User: The target's N-terminal methionine lies right in the site I'm looking at. The protein is a PTS EIIB type-2 domain-containing protein from Mycoplasmatota, possibly just one domain of it, and the binder is a nanobody.

Target sequence: MKIKCVCGSGLGSSLLLELNVKSVLEKLKINYDSVEHTNISSFDSFDVDLVIIGADVAPSLDFDKSKMVILTNILSKEELEIKLKKTLKIS

Starting nanobody: DVQLQESGGGLVQAGGSLRLSCAASGSIENYVNKGWWRQAPGKEREFVARINIFGTTRLADSVKGRFTISIDSAENTLALQMNRLKPEDTAVYYCFAETTRQYWGQGTQVTVSS

In silico complex, binder last:
């Protein structure tokens, strides 16, 4: 499972989001192939299973909405865990 | 509480084909990862193939072009189509499914004679 993190604020926010995604997946014991961060202008949908993205930029991304986790607070691990569980069908 | 049961193993000549099936107690499509591992006598268990919840597949290099992994949604089964079988494919084949834990079937024997 290959995951890309995208946010509209500075590059540091995408890195922090990437670190939070890895932390939550490891807490949930979900195996993944990669978690990487990118800005929206450099985003490439090739070989991407899941996108984690800020609500401010999500409308600008051309990607399958059913494979997106859209965060209102990109720094909230709590919001991330809830929405990630829903997308992965974990109770 | 995920239960997995393999079937379709057996004895086959080199160059032949087998189709393994794995029946699951839950909806097989909804497991985060599901797939096949194998273990030959005296060897460690090795990865063969997997499919994830988004439908992306991965195969081990040793089986690429010969093996195909698929889901039958109607039968709720995971399948491994094994073509051009070689003696080195002889192993016990295990179905696995993964959510927040890994679940394993009992295994099915595949024996490839020369």
């Amino acid at each position: 499972m290959k995951i890309k993190c995208v946010c509209g604020s500075g590059l540091g926010s995408s890195l922090l989001l990437e670190l939070n995604v890895k932390s939550v997946l490891e807490k949930l014991k979900i195996n993944y192939d990669s978690v990487e961060h990118t800005n929206i202008s450099s985003f490439d949908s090739f070989d991407v299973d899941l996108v984690i993205i800020g609500a401010d930029v999500a409308p600008s991304l051309d990607f399958d909405k059913s494979k997106m986790v859209i965060l209102t607070n990109i720094l909230s691990k709590e919001e991330l865990e809830i929405k990630l569980k829903k997308t992965l069908k974990i109770s | 509480d995920v239960q997995l049961q393999e079937s379709g193993g057996g004895l086959v000549q080199a160059g032949g084909s087998l189709r393994l099936s794995c029946a699951a107690s839950g909806s097989i499509e909804n497991y985060v990862n599901k797939g096949w591992w194998r273990q030959a006598p005296g060897k460690e268990r090795e990865f063969v193939a997997r499919i994830n919840i988004f439908g992306t597949t991965r195969l081990a290099d040793s089986v690429k072009g010969r093996f195909t992994i698929s889901i039958d949604s109607a039968e709720n089964t995971l399948a491994l189509q094994m073509n051009r079988l070689k003696p080195e494919d002889t192993a016990v084949y295990y179905c696995f499914a993964e959510t927040t834990r890994q679940y394993w079937g009992q295994g099915t024997q595949v024996t490839v004679s020369s």

How do they meet?

Model: The structures and all changes in binding are computational, predicted rather than measured. Numbering is sequential along each chain, with no antibody scheme.

The site is mostly loops. In the binder's CDR2, F54 nestles among target M1, D49, L50, K67, T87 and L88, while I53 rests against target L88 and K89. Binder N52 and T56 hydrogen-bond to target D49, and binder R50 forms a salt bridge with target D33. In CDR1, N30 hydrogen-bonds to target K89, and V32 meets target I30 and I90. In CDR3, E98 hydrogen-bonds to target N31.

Each trial is compared with the template, the best design so far, which begins as the starting nanobody.

User: What does I53L/F54S do in CDR2?

Model: I53L/F54S is expected to reduce affinity greatly. The variant has no reliable docked position, so its contacts can't be read. Serine gives up the ring that lay against target M1, L50 and L88, and leucine reshapes the neighboring side chain. Losing the ring is a plausible cause, but this trial can't separate the two mutations.

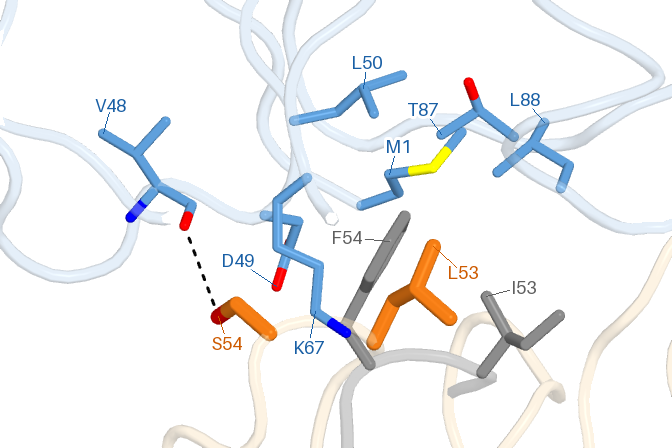
F54S and I53L near target M1, D49, L50, K67, T87 and L88, with old side chains in gray, new ones in orange and target residues in blue. Here and below, any dashes link polar atoms that lie close in one sampled model; only those that persist from model to model count as bonds in the text.

User: And I53V alone?

Model: I53V is a poorer predicted binder. Valine still reaches target L88 and K89, but binder N52 loses its hydrogen bond to target D49, while binder T56 settles against that aspartate. Being a carbon shorter, valine may seat the loop a little differently.

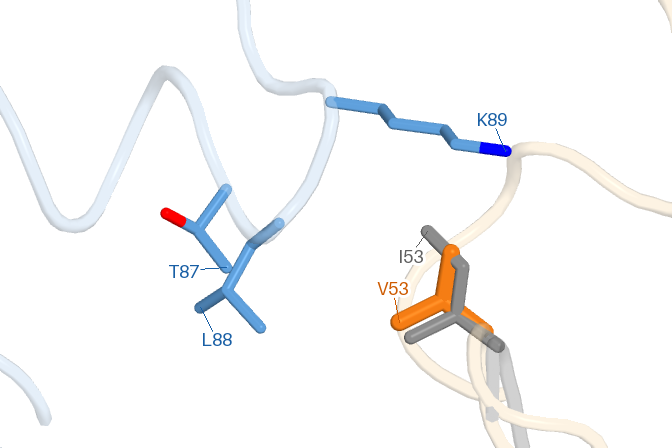
I53V with target T87, L88 and K89.

User: How about R58K/R101V, in CDR2 and CDR3?

Model: R58K/R101V is predicted to bind more tightly and becomes the template. Lysine at 58 only grazes target D33, as arginine did, and neither residue at 101 keeps a consistent contact with the target. Binder E98 even loses its packing against target N31. The contacts don't explain the gain, and neither mutation can be credited alone.

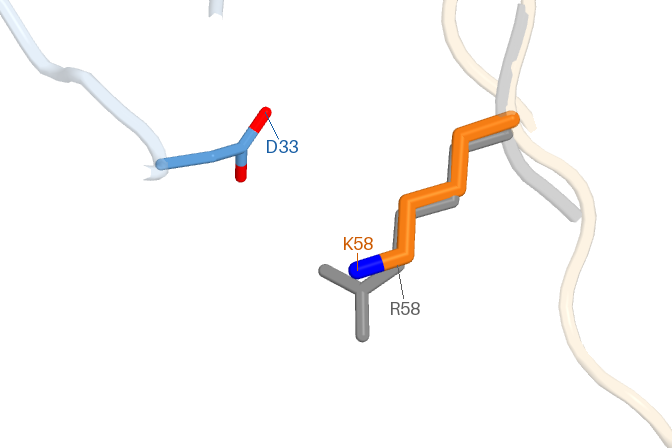
R58K with target D33.

User: What about N30D in CDR1?

Model: N30D is predicted to be tolerated, with no real change, so the template keeps asparagine. The hydrogen bond to target K89 becomes a salt bridge, and the packing against that lysine remains. A charge pair near solvent may gain little once the cost of shedding water is paid.

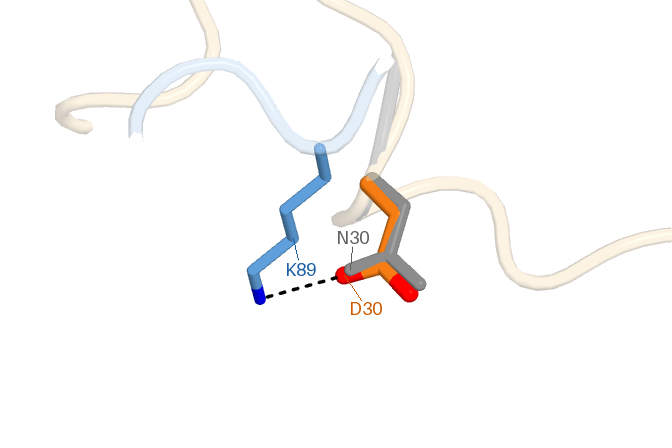
N30D with target K89.

User: What happens with T56I in CDR2?

Model: The calculation strongly disfavors T56I. Threonine hydrogen-bonds to target D49, whereas the isoleucine variant finds no convincing placement. Isoleucine keeps the branched shape but swaps the hydroxyl for more hydrocarbon, which probably makes it a poor neighbor for a carboxylate.

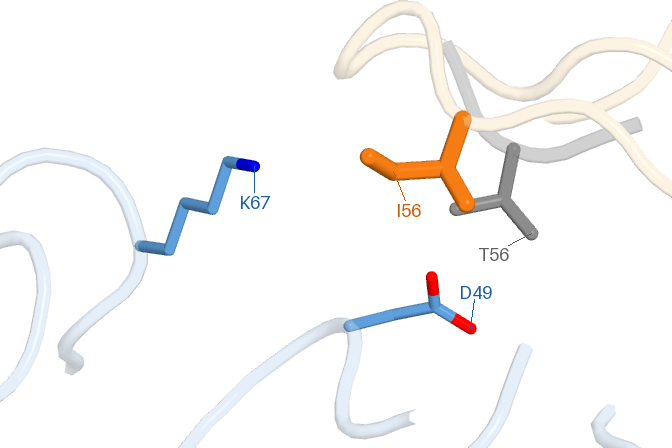
T56I with target D49 and K67.

User: Take N30S/N52Y, across CDR1 and CDR2.

Model: N30S/N52Y is predicted to be highly damaging. The asparagines hydrogen-bond to target K89 and D49 respectively, and with both replaced the model can't settle on a complex. Serine may be too short or tyrosine too bulky, but their effects can't be told apart here.

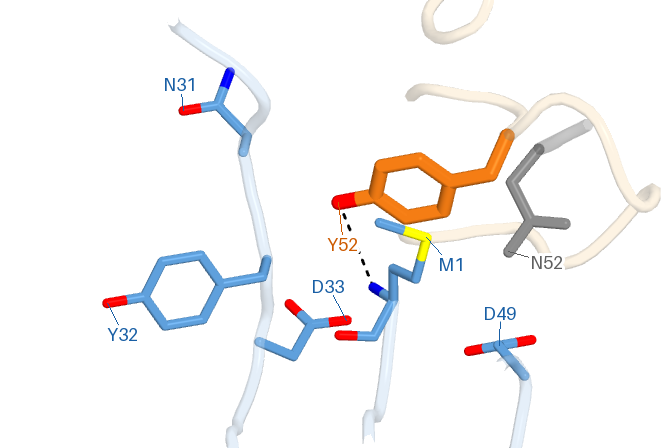
N52Y with target M1, N31, Y32, D33 and D49.

User: How does T99L fare in CDR3?

Model: T99L is a far poorer predicted binder. Leucine merely brushes target K29 and I30, just as threonine does, so the contacts offer no explanation. Perhaps a larger side chain interferes with the way CDR3 lies against the target.

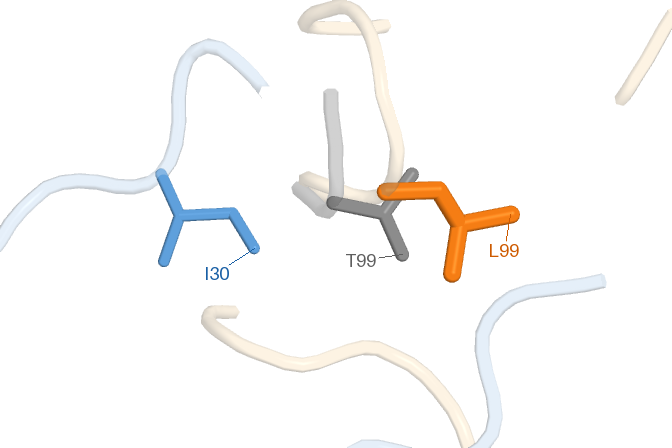
T99L with target I30.

User: And T56H/T100I, in CDR2 and CDR3?

Model: T56H/T100I is predicted to bind much more weakly. Histidine at 56 leans on target D49 but hydrogen-bonds to target D47 instead. Isoleucine at 100 keeps threonine's contact with target L28. The lost bond to D49 would fit the T56I result, though T100I may also contribute.

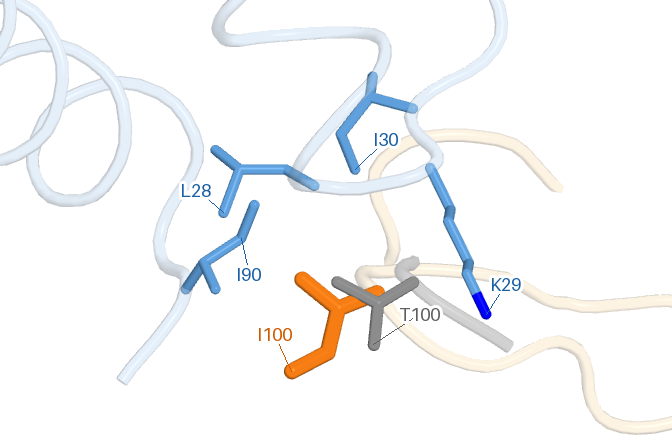
T100I with target L28, K29, I30 and I90.

User: What does N33D do in CDR1?

Model: N33D is expected to reduce affinity. The binder's asparagine makes glancing contact with target N31, while aspartate holds no lasting contact. Aspartate can't donate a side-chain hydrogen bond, and it adds negative charge near an acidic part of the target. Either could matter, though so faint a contact is thin evidence.

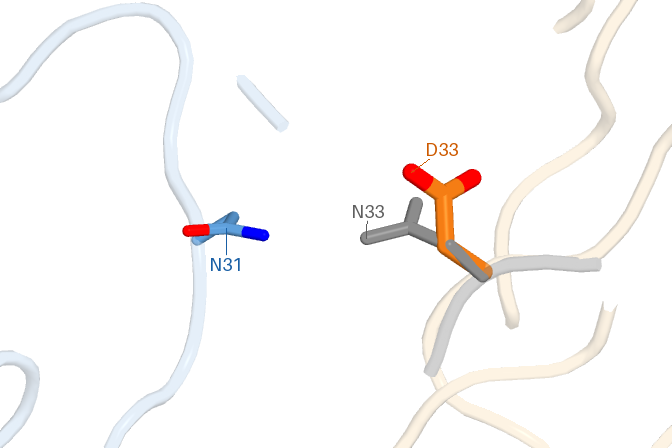
N33D with target N31.

User: What about I53Q in CDR2?

Model: I53Q is heavily disfavored by the calculation. Isoleucine lies against target L88 and K89, but with glutamine no dependable binding arrangement emerges. A leucine and the hydrocarbon stem of a lysine make a greasy surface, which likely suits a flexible polar amide badly.

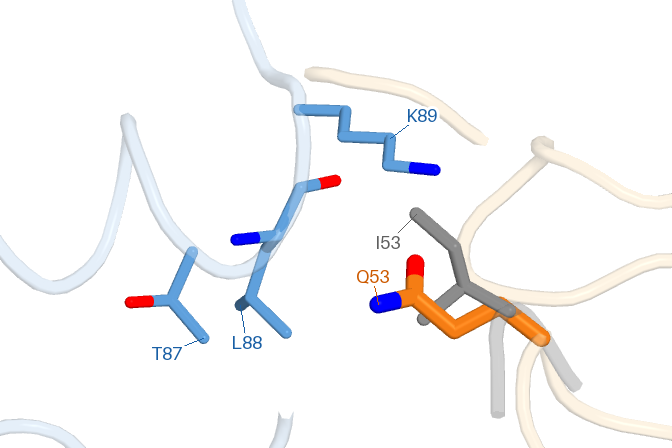
I53Q with target T87, L88 and K89.

User: And R50K, also in CDR2?

Model: R50K is predicted to be advantageous and is carried into the template. Lysine preserves the salt bridge to target D33, and binder E98 regains its packing against target N31. The slimmer side chain may supply the same charge while letting the surfaces fit more comfortably.

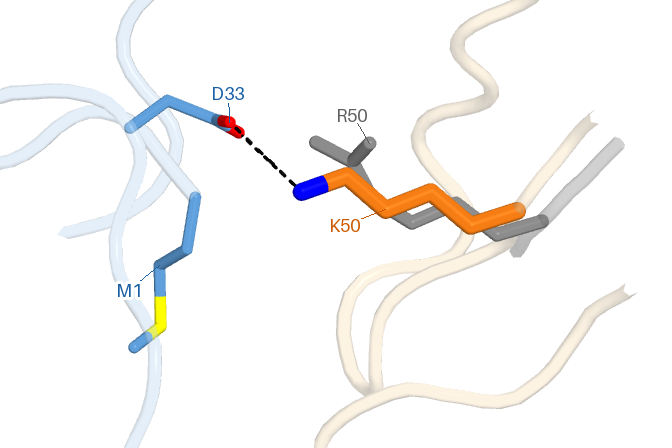
R50K with target M1 and D33.

User: What does N30D do alongside R50K?

Model: N30D leaves predicted affinity essentially unchanged and isn't kept. Aspartate again stays against target K89 and trades the hydrogen bond for a salt bridge, so the two interactions appear to be of similar worth.

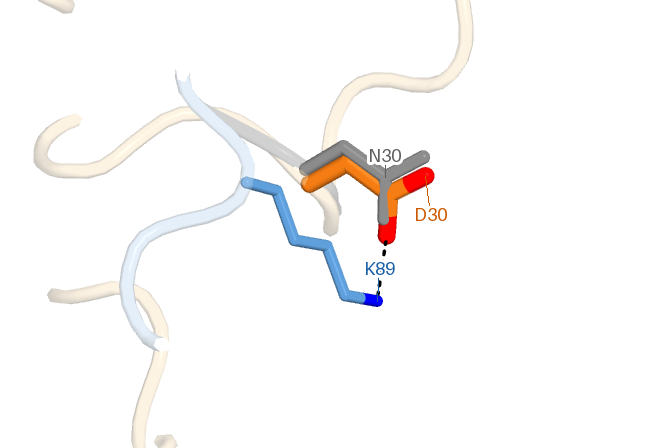
N30D with target K89.

User: How about F54W in CDR2?

Model: F54W is expected to reduce affinity sharply. Tryptophan still touches target M1, D49, K67 and L88, but it loses target L50 and T87, and binder N30 no longer presses against target K89. The larger ring system probably can't sit as deeply as phenylalanine, so being aromatic seems not to be enough.

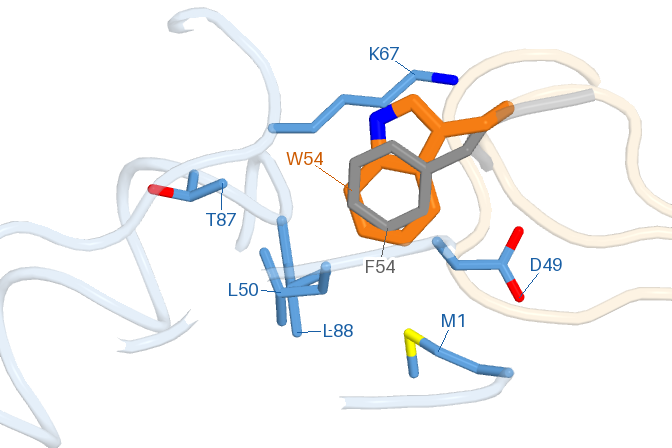
F54W with target M1, D49, L50, K67, T87 and L88.

User: What comes of F54R/T100K, in CDR2 and CDR3?

Model: F54R/T100K is a much poorer predicted binder, and its placement on the target is uncertain. The mutations put positive charges where phenylalanine met target M1, L50 and L88 and where threonine met target L28. Both spots are largely nonpolar, and arginine would also be near target K67, so either change could be responsible.

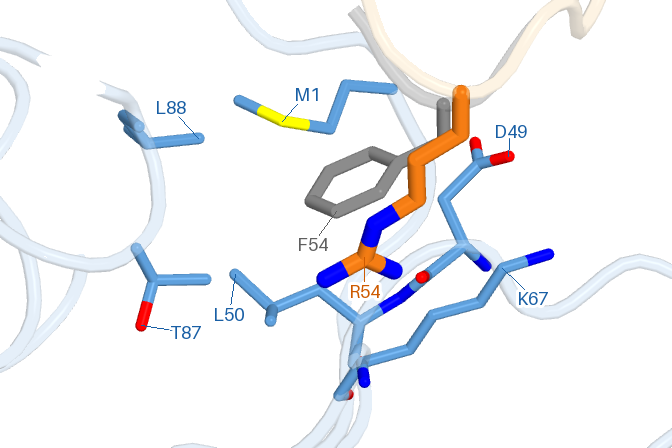
F54R, with the variant laid onto the earlier design's pose, beside target M1, D49, L50, K67, T87 and L88.

User: And T99S in CDR3?

Model: T99S is expected to enhance affinity, and it joins the template. Serine keeps the light contact with target K29 and I30 and now also skims target I90. Dropping a methyl group may let the loop approach more closely, which would agree with the result for the larger leucine.

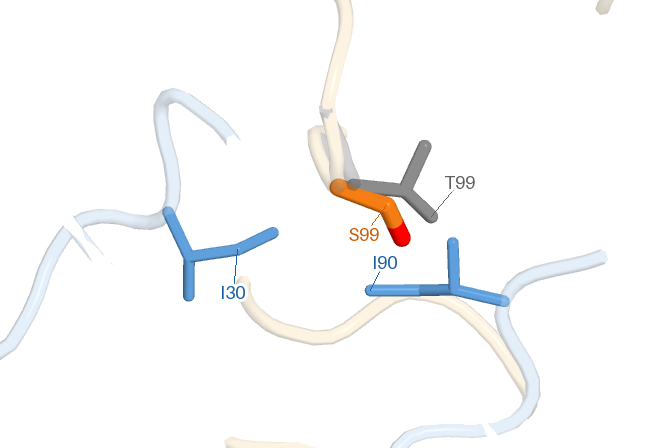
T99S with target I30 and I90.

User: What about its neighbor, with E98L?

Model: E98L is predicted to be severely damaging. Glutamate both lies against target N31 and hydrogen-bonds to it, and the leucine variant yields no trustworthy complex. Leucine offers bulk but can't accept a hydrogen bond, which suggests that the polar interaction matters here.

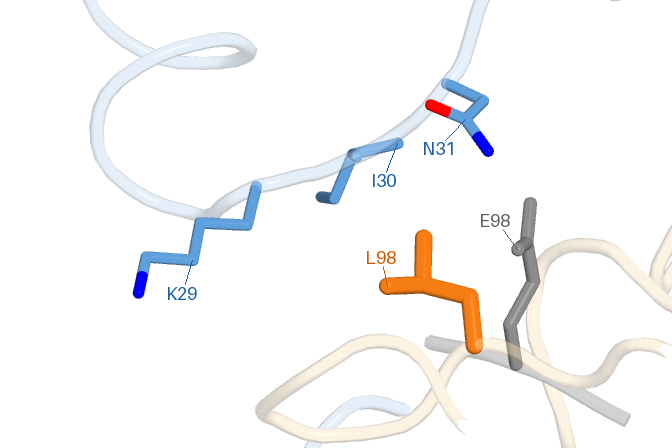
E98L with target K29, I30 and N31.

User: How does N30D behave with T99S in place?

Model: N30D is once more neutral in the calculation, and asparagine stays. The contact with target K89 persists, with a salt bridge replacing the hydrogen bond. Across these templates, the position seems to accept either an amide or a carboxylate.

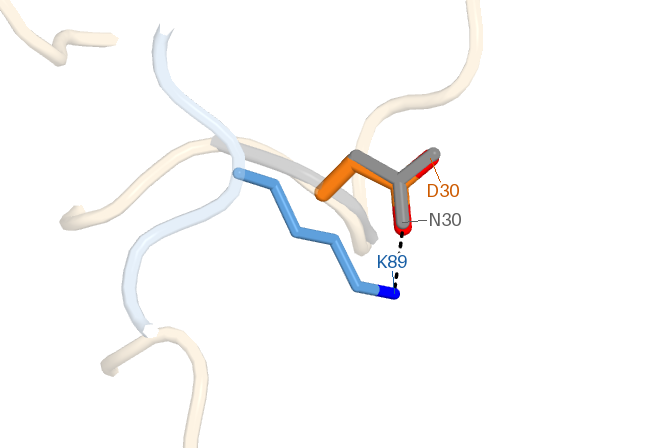
N30D with target K89.

User: What does I53H do in CDR2?

Model: I53H is predicted to bind far more weakly. Histidine stays against target K89 and gains a hydrogen bond to the backbone of target T87, but it leaves target L88. Packing is also lost between binder F54 and target T87, binder T56 and target D49, and binder E98 and target N31. The new bond apparently can't make up for a looser fit across the interface.

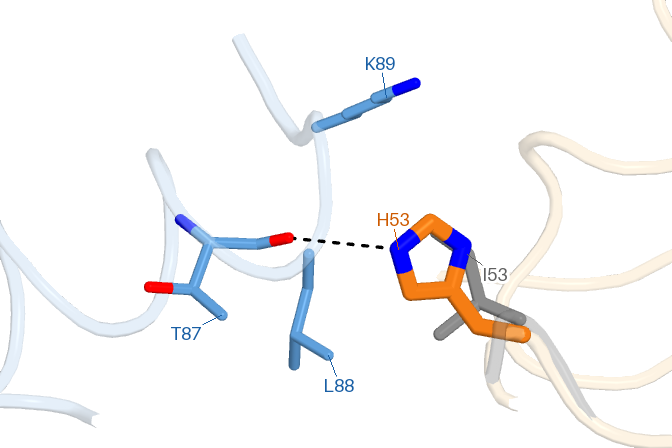
I53H with target T87, L88 and K89.

User: And S99K in CDR3?

Model: S99K is strongly disfavored by the calculation. Lysine gives up serine's light contacts with target K29, I30 and I90 and hydrogen-bonds to the backbone of target K89. Its length may hinder the loop's approach, as suggested for leucine, and its charge sits near target lysines.

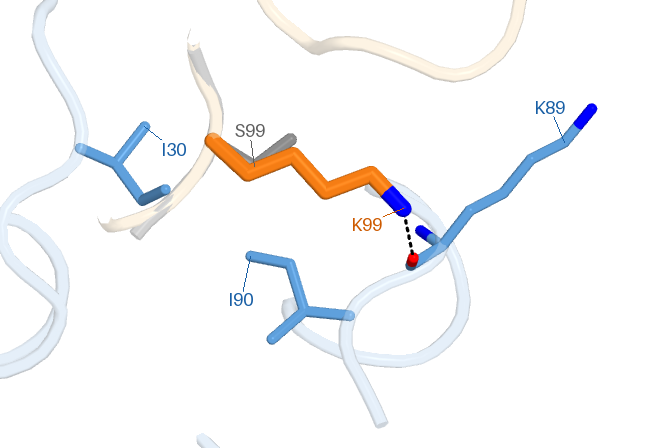
S99K with target I30, K89 and I90.

User: Which design comes out best overall?

Model: The design carrying R50K/R58K/T99S/R101V is predicted to bind much more tightly than the starting nanobody, and its interface is modelled with confidence.

Final sequence: DVQLQESGGGLVQAGGSLRLSCAASGSIENYVNKGWWRQAPGKEREFVAKINIFGTTKLADSVKGRFTISIDSAENTLALQMNRLKPEDTAVYYCFAESTVQYWGQGTQVTVSS

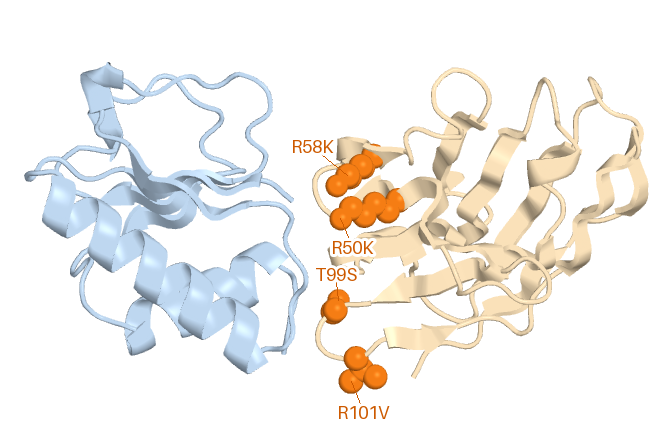
The whole final complex, with the target in pale blue, the binder in pale orange and the side chains that differ from the start as orange spheres.

User: What does this target want from a binder?

Model: The predictions favor a closely fitted nonpolar center in CDR2, with phenylalanine at binder position 54 against target M1, L50 and L88, and isoleucine at 53 against target L88 and K89. In the final model, binder V32 adds contact with target M1, I30 and L88, and binder T100 with target L28 and I90, although neither position is varied alone.

Around that center, they favor matched polar partners. Binder N52 and T56 hydrogen-bond to target D49, binder E98 to target N31, and binder N33 to the backbone of that same asparagine. Binder K50 and K58 both form salt bridges with target D33 in the final model, but only at 50 is lysine shown by itself to be preferred over arginine. Binder position 30 takes asparagine or aspartate opposite target K89, and 99 does best with a small serine.

The calculations argue against polar or shorter side chains at binder position 53, a larger ring at 54, long side chains at 99, aspartate at 33, and hydrocarbon in place of the hydrogen-bonding groups at 56 and 98. They favor keeping the central fit intact and trimming side chains around it, and an added hydrogen bond or salt bridge does not in itself raise predicted affinity.